Researcher: The target is a periplasmic protein from Gammaproteobacteria: MKKLIAIIALLGFVSFAQANDSFVVNAKFYDDKNLIGSPTLVVNSNEEASVSVDNSYSFALTVTPIDDSTVSLATDLKLGGKHMAPSLVVELGKEASINLDGKELSVLVSKSIS

The starting antibody Fv, numbered sequentially along each chain, is: VH: QVQLVQSGAEVKKPGSSVKVSCKASGGSLYNSLVSWVRQAPGQGLEYLGYIITKSGTTNYNEKFKGRVTITADKSTSTAYMELSSLRSEDTAVYYCARRRLPSSGRGGDEYVWGQGTMVTVSS VL: DVVMTQSPLSLPVTLGQPASISCRSSQSLDISEGNTRLNWFQQRPGQSPRRLIYKVSNRASGVPDRFSGSGSGTDFTLKISRVEAEDVGVYYCMQSTFPPFTFGQGTKLEIK

The two are predicted to dock like this:
Amino acid sequence: MKKLIAIIALLGFVSFAQANDSFVVNAKFYDDKNLIGSPTLVVNSNEEASVSVDNSYSFALTVTPIDDSTVSLATDLKLGGKHMAPSLVVELGKEASINLDGKELSVLVSKSIS
Amino acid sequence: QVQLVQSGAEVKKPGSSVKVSCKASGGSLYNSLVSWVRQAPGQGLEYLGYIITKSGTTNYNEKFKGRVTITADKSTSTAYMELSSLRSEDTAVYYCARRRLPSSGRGGDEYVWGQGTMVTVSS
Amino acid sequence: DVVMTQSPLSLPVTLGQPASISCRSSQSLDISEGNTRLNWFQQRPGQSPRRLIYKVSNRASGVPDRFSGSGSGTDFTLKISRVEAEDVGVYYCMQSTFPPFTFGQGTKLEIK
Repeated sequence: MKKLIAIIALLGFVSFAQANDSFVVNAKFYDDKNLIGSPTLVVNSNEEASVSVDNSYSFALTVTPIDDSTVSLATDLKLGGKHMAPSLVVELGKEASINLDGKELSVLVSKSIS
Repeated sequence: QVQLVQSGAEVKKPGSSVKVSCKASGGSLYNSLVSWVRQAPGQGLEYLGYIITKSGTTNYNEKFKGRVTITADKSTSTAYMELSSLRSEDTAVYYCARRRLPSSGRGGDEYVWGQGTMVTVSS
Repeated sequence: DVVMTQSPLSLPVTLGQPASISCRSSQSLDISEGNTRLNWFQQRPGQSPRRLIYKVSNRASGVPDRFSGSGSGTDFTLKISRVEAEDVGVYYCMQSTFPPFTFGQGTKLEIK
């Protein structure tokens, strides 16, 4: 009986596992207006994704859906010996950019079509 | 048509905690951003933080140095703000506000405020 | 944190005359075309705030067309083309792009 109760509780959690939304993120990194990288990432909501290129850049991000049209981005970019970690609220399908001391991060977040 | 109804006024002693509730009526808090904002008597609006109700992800104004905790209960459509280690300067009206942008709407950004909750901290 | 600075903090206005309120941010709020998250709120005496303007220049539902917003970068303006008695209150700008979100200090609009 005790094991059956625990099994029912575990099945309750497992049976209702929620499918995560996925996003396509098109990023661009500029250093003094020179394009350094332009990766595309496919990410699950609330899960960090990253990409790096030796001697060039490292980039990580987490996409947190706020509502049907808006997401929160937490980013981490190492570019040209500098580190920037902006967090911002963006709309899906609209390119957003931040420039700090000639280093630019541009992101376009779209919902992944399943 | 969503209304935010907040819990009643509270009088607290310094060093204690307060927990203010914010219940959605005529709708849900799901799939939205719920903010907490306060206003000391005769003063301006001050942002405390928010919760993304879908995930439970929070963001806090660092001024409050971990004294603020924001939570939400999806089953009751209620958000909560708890402020600990109360000081006399925490005397204020505390507001909740909900922001949501519908997927099919163009520019129809929804922003609704609660009626406010007066919290008085006195010795 | 992004600091929002309003000017003036007190704005006496004659009924029927225009009013203008300035808001300046400590860093650019322009992250994409048409998606600068600069908001204006009105708080009438004894009431909760309500949103007048979102994304710099978009009037919220039910806001009269005498209210308009403009600006870009770090400089933003709320205008009231003809002030009415019901416009008395405190006006706040707020940025909602970069957490934590931040308000300006408020501008108290009074008649006379």

Modeller: All structures and outcomes here are computed predictions rather than measurements, and real binding may differ.

Researcher: The first candidate is light I31Y. The isoleucine rests against target L88 and A96 and pairs its backbone with target S97. What happens?

Modeller: Predicted affinity falls sharply. No reliable binding arrangement emerges, so I can only infer that tyrosine is too bulky here.

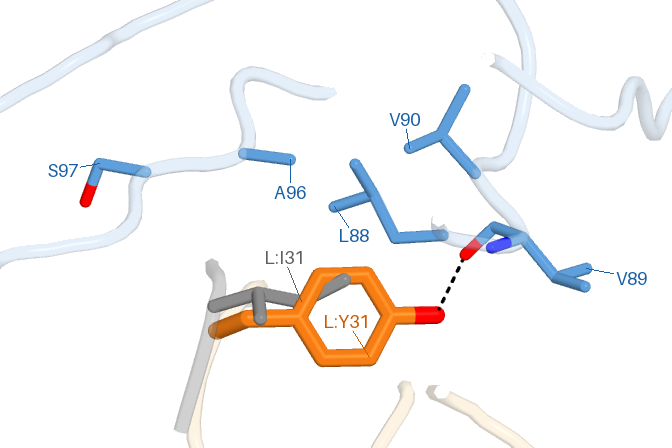
Light I31Y, with the old side chain gray, the new one orange, and target residues including L88, A96 and S97 blue. Dashes in these pictures mark polar contacts in a single prediction; some don't hold up in repeat predictions, and the text doesn't count them.

Researcher: What about heavy K54F, where the lysine forms a salt bridge with target D21?

Modeller: It is predicted to be very harmful. The antibody's placement is again uncertain, perhaps because phenylalanine cannot supply the charge pair. The starting design remains the incumbent.

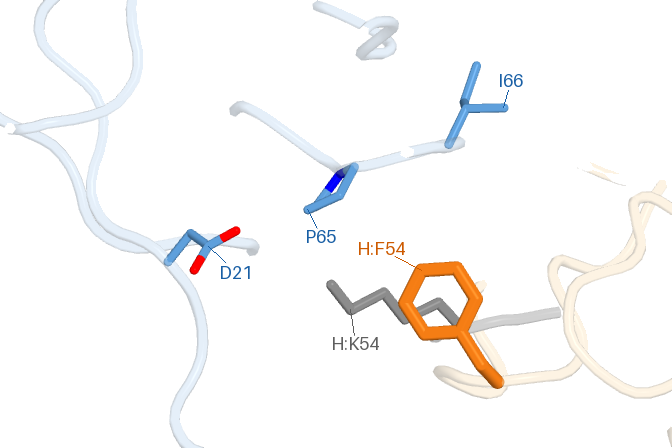
Heavy K54F with target D21, P65 and I66.

Researcher: Heavy P102 hydrogen-bonds through its backbone to target S69. How does P102R fare?

Modeller: Predicted affinity rises, and this becomes the incumbent. Arginine hydrogen-bonds to target S69 and adds a salt bridge with target D67, so its charge probably suits this acidic stretch.

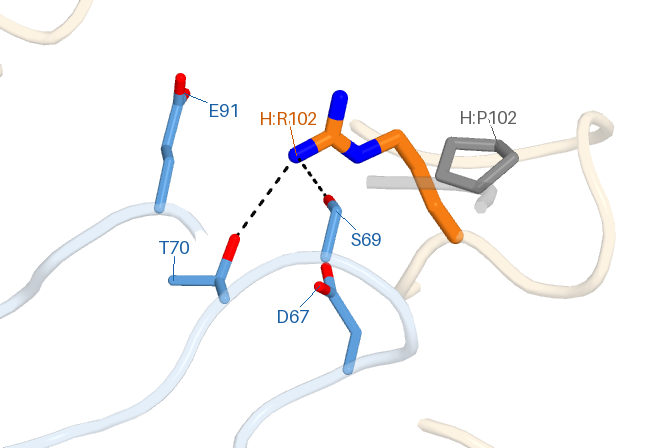
Heavy P102R with target D67, S69, T70 and E91.

Researcher: Next is heavy T57D/S104R. The threonine lies against target T64, and the serine's backbone bonds to target D68.

Modeller: The pair is superior by the score and is carried forward. Both contacts persist, and heavy D57 adds a hydrogen bond to target N46. That bond or extra positive charge near target D68 could help, but their effects cannot be separated here.

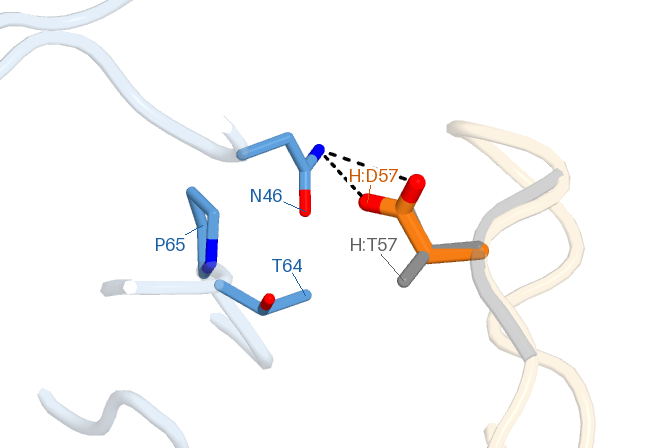
Heavy T57D with target N46, T64 and P65.

Researcher: Heavy R102 now leans on target D67 and makes a backbone hydrogen bond to it. What does R102H do?

Modeller: This replacement is predicted to be harmful. Histidine only grazes target D67, and heavy R104 loses its bond to target D68. The shorter, mostly neutral ring may seat the loop less well.

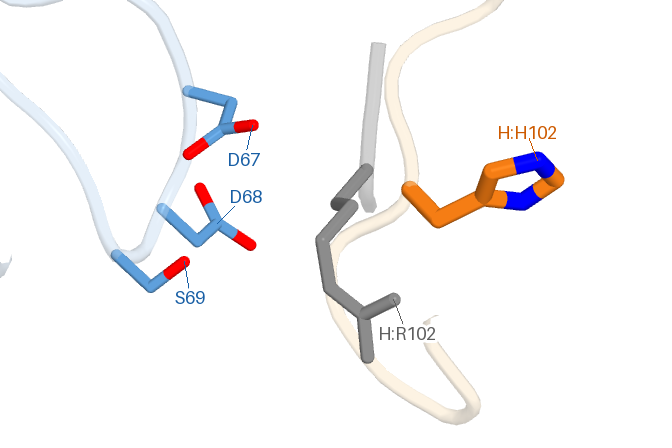
Heavy R102H with target D67, D68 and S69.

Researcher: And heavy I52W, where the isoleucine sits against target I66?

Modeller: It is far inferior by the score. Tryptophan spreads across target P65 through D68, and heavy L33, Y50 and K54 gain contacts. However, heavy L101 leaves target I66, and heavy R102 and R104 lose their backbone bonds. The large ring seems to shift the antibody at the expense of CDR-H3, the third heavy-chain binding loop.

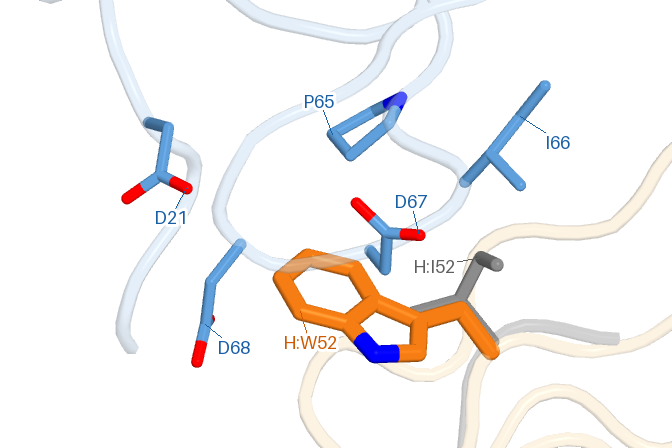
Heavy I52W with target P65 through D68, the old binder overlaid on the new pose.

Researcher: Light I31N puts a polar residue where isoleucine meets target L88, A96 and S97. What follows?

Modeller: A large fall in predicted affinity. Asparagine keeps the contacts with target A96 and S97 and bonds to the backbone of target V89, but loses target L88. The new hydrogen bond apparently cannot replace a snug hydrophobic fit.

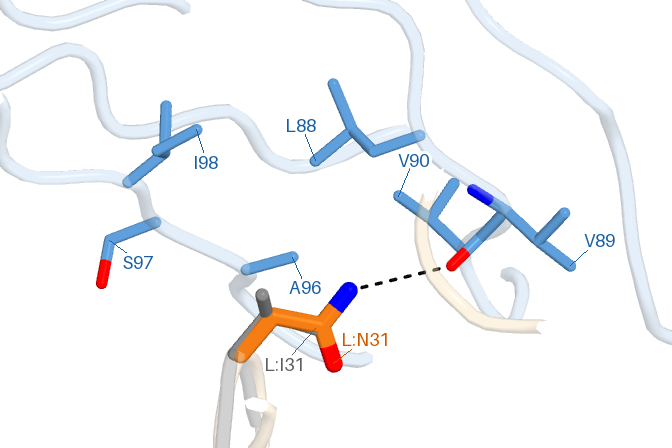
Light I31N with target L88, V89, A96 and S97.

Researcher: Suppose heavy R102W comes with light I31Y. The arginine contacts target D67, and the isoleucine target L88, A96 and S97.

Modeller: Together they are predicted to be very harmful. Those contacts survive, tryptophan reaches target D68, and tyrosine bonds to the backbone of target V89, but light P99 loses target L88 and V89. Crowding by tyrosine is plausible given its earlier result, though tryptophan may contribute.

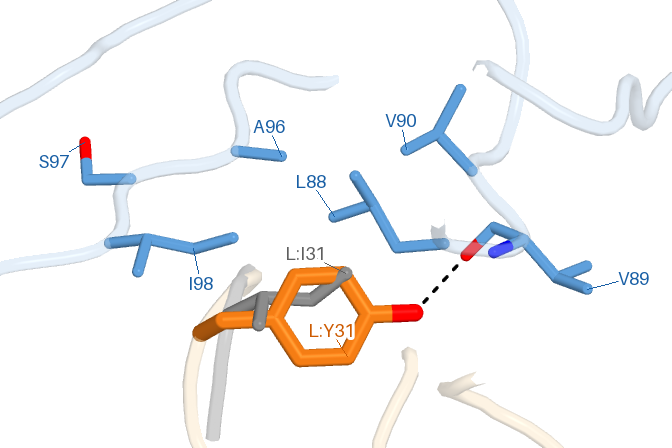
Light I31Y with target L88, V89, A96 and S97.

Researcher: Consider heavy G105R with light R37D. The glycine has no stable contact, while the arginine lies on target V89 and forms a salt bridge with target E91.

Modeller: Predicted affinity falls steeply. Neither new residue holds a target contact. Light N35 gains a hydrogen bond to target E91, but light K55 loses its salt bridge there, and heavy R104 its backbone bond. Aspartate may repel target E91, or losing glycine may strain the heavy loop.

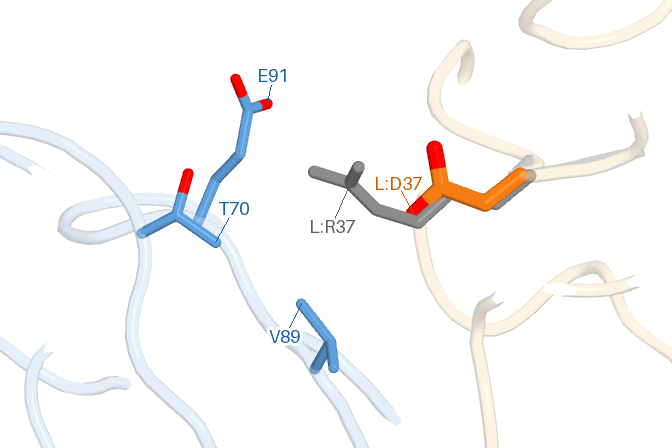
Light R37D with target T70, V89 and E91.

Researcher: Light F98 nestles against target L88 and I98. How does F98T compare?

Modeller: By the score, it is inferior. Threonine just brushes target S87 and L88, and is probably too small to cover this hydrophobic patch.

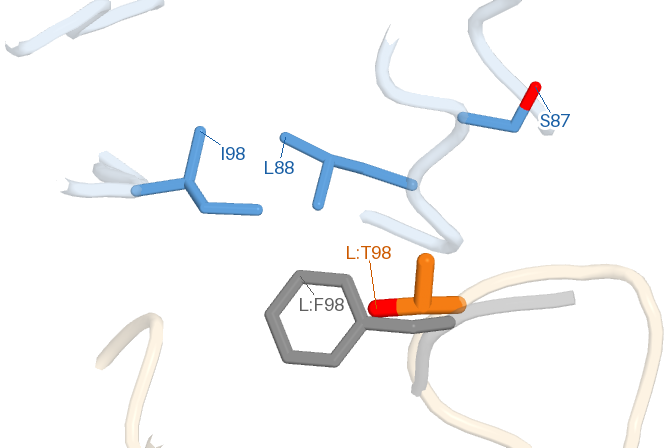
Light F98T with target S87, L88 and I98.

Researcher: Heavy L33 makes only glancing contact with target I66. What about L33F?

Modeller: Predicted affinity falls. Phenylalanine does sit more fully against target I66, so the contacts do not explain the loss.

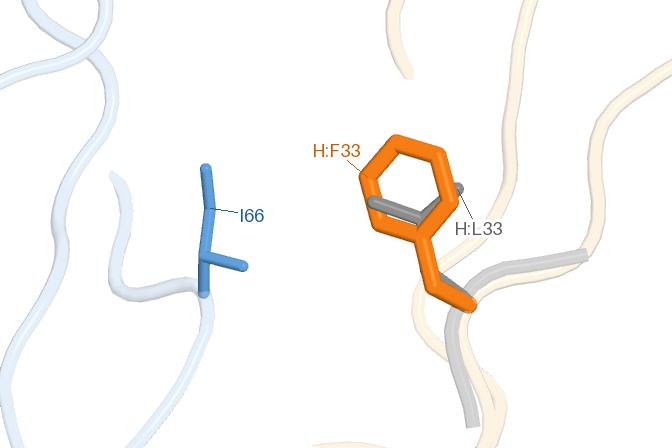
Heavy L33F with target I66.

Researcher: Another candidate joins heavy L101R and light S32L. The leucine rests on target I66 and D67, and the serine on target A96.

Modeller: That is far inferior by the score. Arginine bonds to target D67, S69 and E91 but leaves target I66, while the new leucine meets target E95. Heavy N31 and L33 gain contacts, yet heavy R102 and R104 lose their backbone bonds. A shifted pose may be the cost, with either replacement responsible.

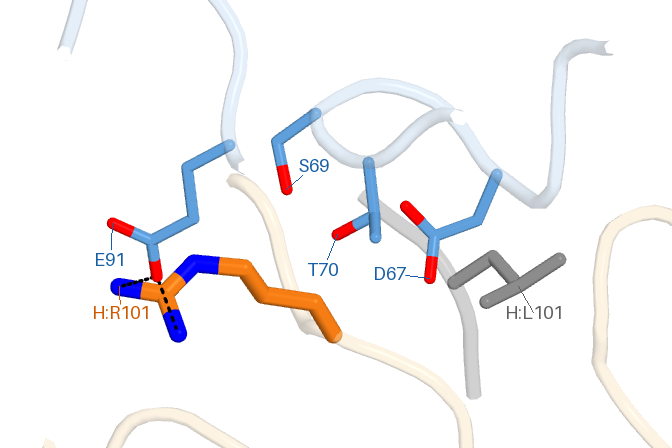
Heavy L101R with target D67, S69 and E91, the old binder overlaid on the new pose.

Researcher: Light P99 lies along target S87, L88 and V89. What does P99L bring?

Modeller: It is predicted to be helpful and joins the incumbent. Leucine rests on target S87 and forms a backbone-to-backbone hydrogen bond with it, although light F101 loses target V89. Unlike proline, leucine has a backbone NH to donate, which likely extends the pairing with this target strand.

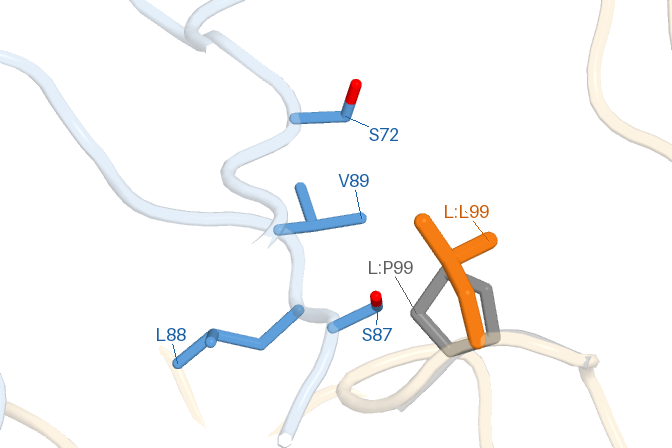
Light P99L with target S72, S87, L88 and V89.

Researcher: Heavy D57T/R102P restores two starting residues. The aspartate contacts target N46 and T64, and the arginine target D67. What is the effect?

Modeller: The reversal is predicted to be harmless. Hydrogen bonds to target N46 and D67 disappear, while contact with target T64 and D67 remains. These two earlier replacements thus seem jointly dispensable in this background, though the incumbent keeps them.

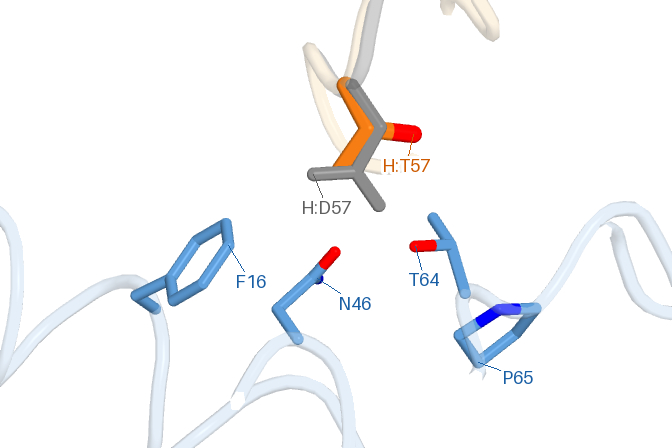
Heavy D57T with target N46, T64 and P65.

Researcher: Light N35 bonds to the backbone of target V89 and touches target E91. How does N35D do?

Modeller: Predicted affinity is about unchanged, and asparagine stays. Aspartate sits against target E91 despite their like charges, while light F101 regains target V89, possibly offsetting the repulsion.

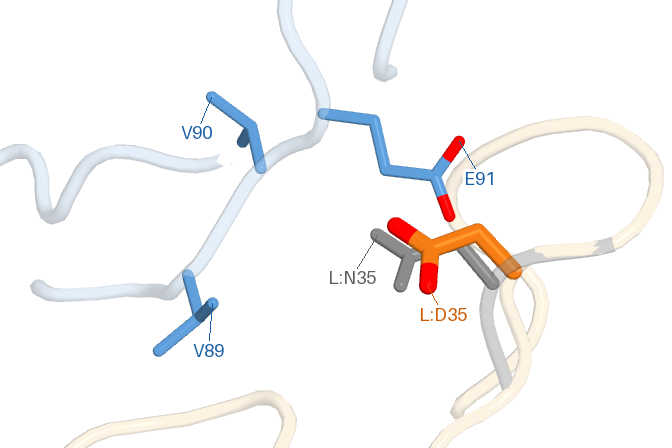
Light N35D with target V89, V90 and E91.

Researcher: What of light E33D/R37V? The glutamate skims target E91 and K94, and the arginine contacts target V89 and pairs with target E91.

Modeller: The candidate is about level by the score and is not adopted. Aspartate only skims target K94, valine has no lasting contact, and light N35 loses its bond to target V89, which light L99 now touches. The arginine's salt bridge therefore appears inessential here.

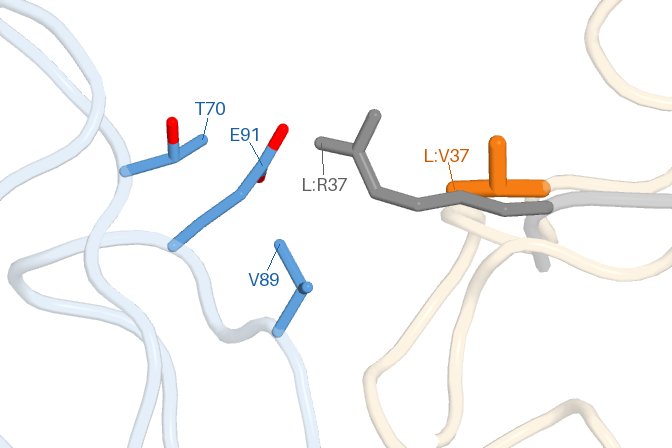
Light R37V with target T70, V89 and E91.

Researcher: And heavy T53V, where threonine has no consistent target contact?

Modeller: It is predicted to be harmless, with no gain, so threonine stays. Valine does not engage the target either, which probably explains the tie.

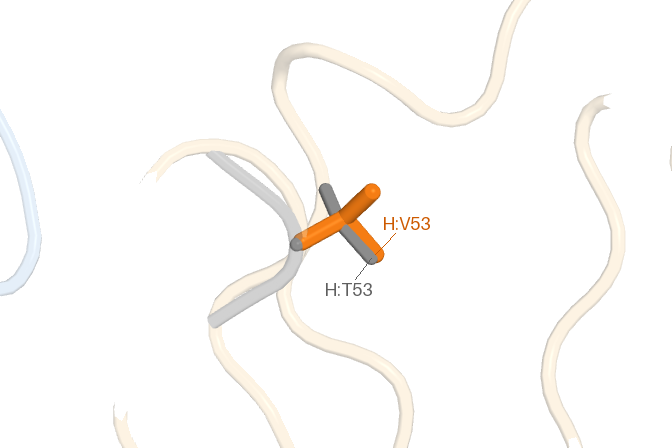
Heavy T53V, with no target residue near enough to draw.

Researcher: Which design is best overall?

Modeller: The one carrying heavy T57D/P102R/S104R and light P99L. It is far superior to the start by the score, with a confidently predicted interface: VH: QVQLVQSGAEVKKPGSSVKVSCKASGGSLYNSLVSWVRQAPGQGLEYLGYIITKSGDTNYNEKFKGRVTITADKSTSTAYMELSSLRSEDTAVYYCARRRLRSRGRGGDEYVWGQGTMVTVSS VL: DVVMTQSPLSLPVTLGQPASISCRSSQSLDISEGNTRLNWFQQRPGQSPRRLIYKVSNRASGVPDRFSGSGSGTDFTLKISRVEAEDVGVYYCMQSTFLPFTFGQGTKLEIK

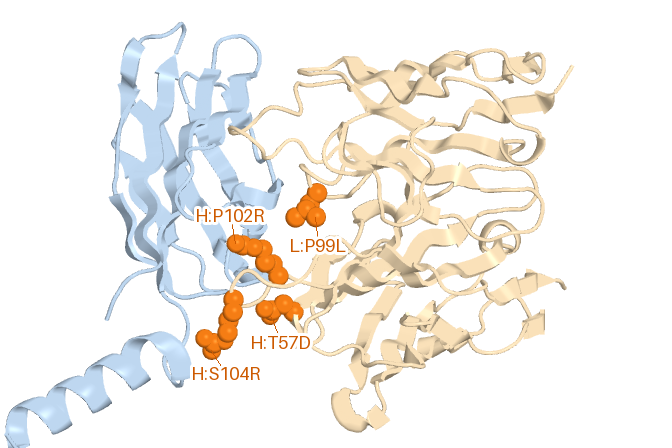
The final complex, with the target pale blue, the binder pale orange, and side chains that differ from the start as orange spheres.

Researcher: What does this target want from a binder?

Modeller: The predictions favor backbone pairing with its strands: light I31 with target S97, light T97 with target V89, and light L99 with target S87. They prefer a compact hydrophobic side chain at light 31, a large one such as phenylalanine at light 98, and leucine over proline at light 99.

On the heavy chain, they favor aliphatic I52 and L101 against target I66, with the CDR-H3 backbone beside target D67 and D68. Arginines at heavy 102 and 104 suit that acidic stretch, although heavy R104 is never tested alone, and heavy D57 and R102 can revert together. The light-chain contacts around target E91 tolerate some change.

The predictions disfavor tyrosine or asparagine at light 31, threonine at light 98, histidine at heavy 102, and the aromatic replacements tried at heavy 33, 52 and 54. They also disfavor heavy G105R with light R37D, and heavy L101R with light S32L. Avoid adding contacts at the cost of the existing backbone bonds and hydrophobic fit.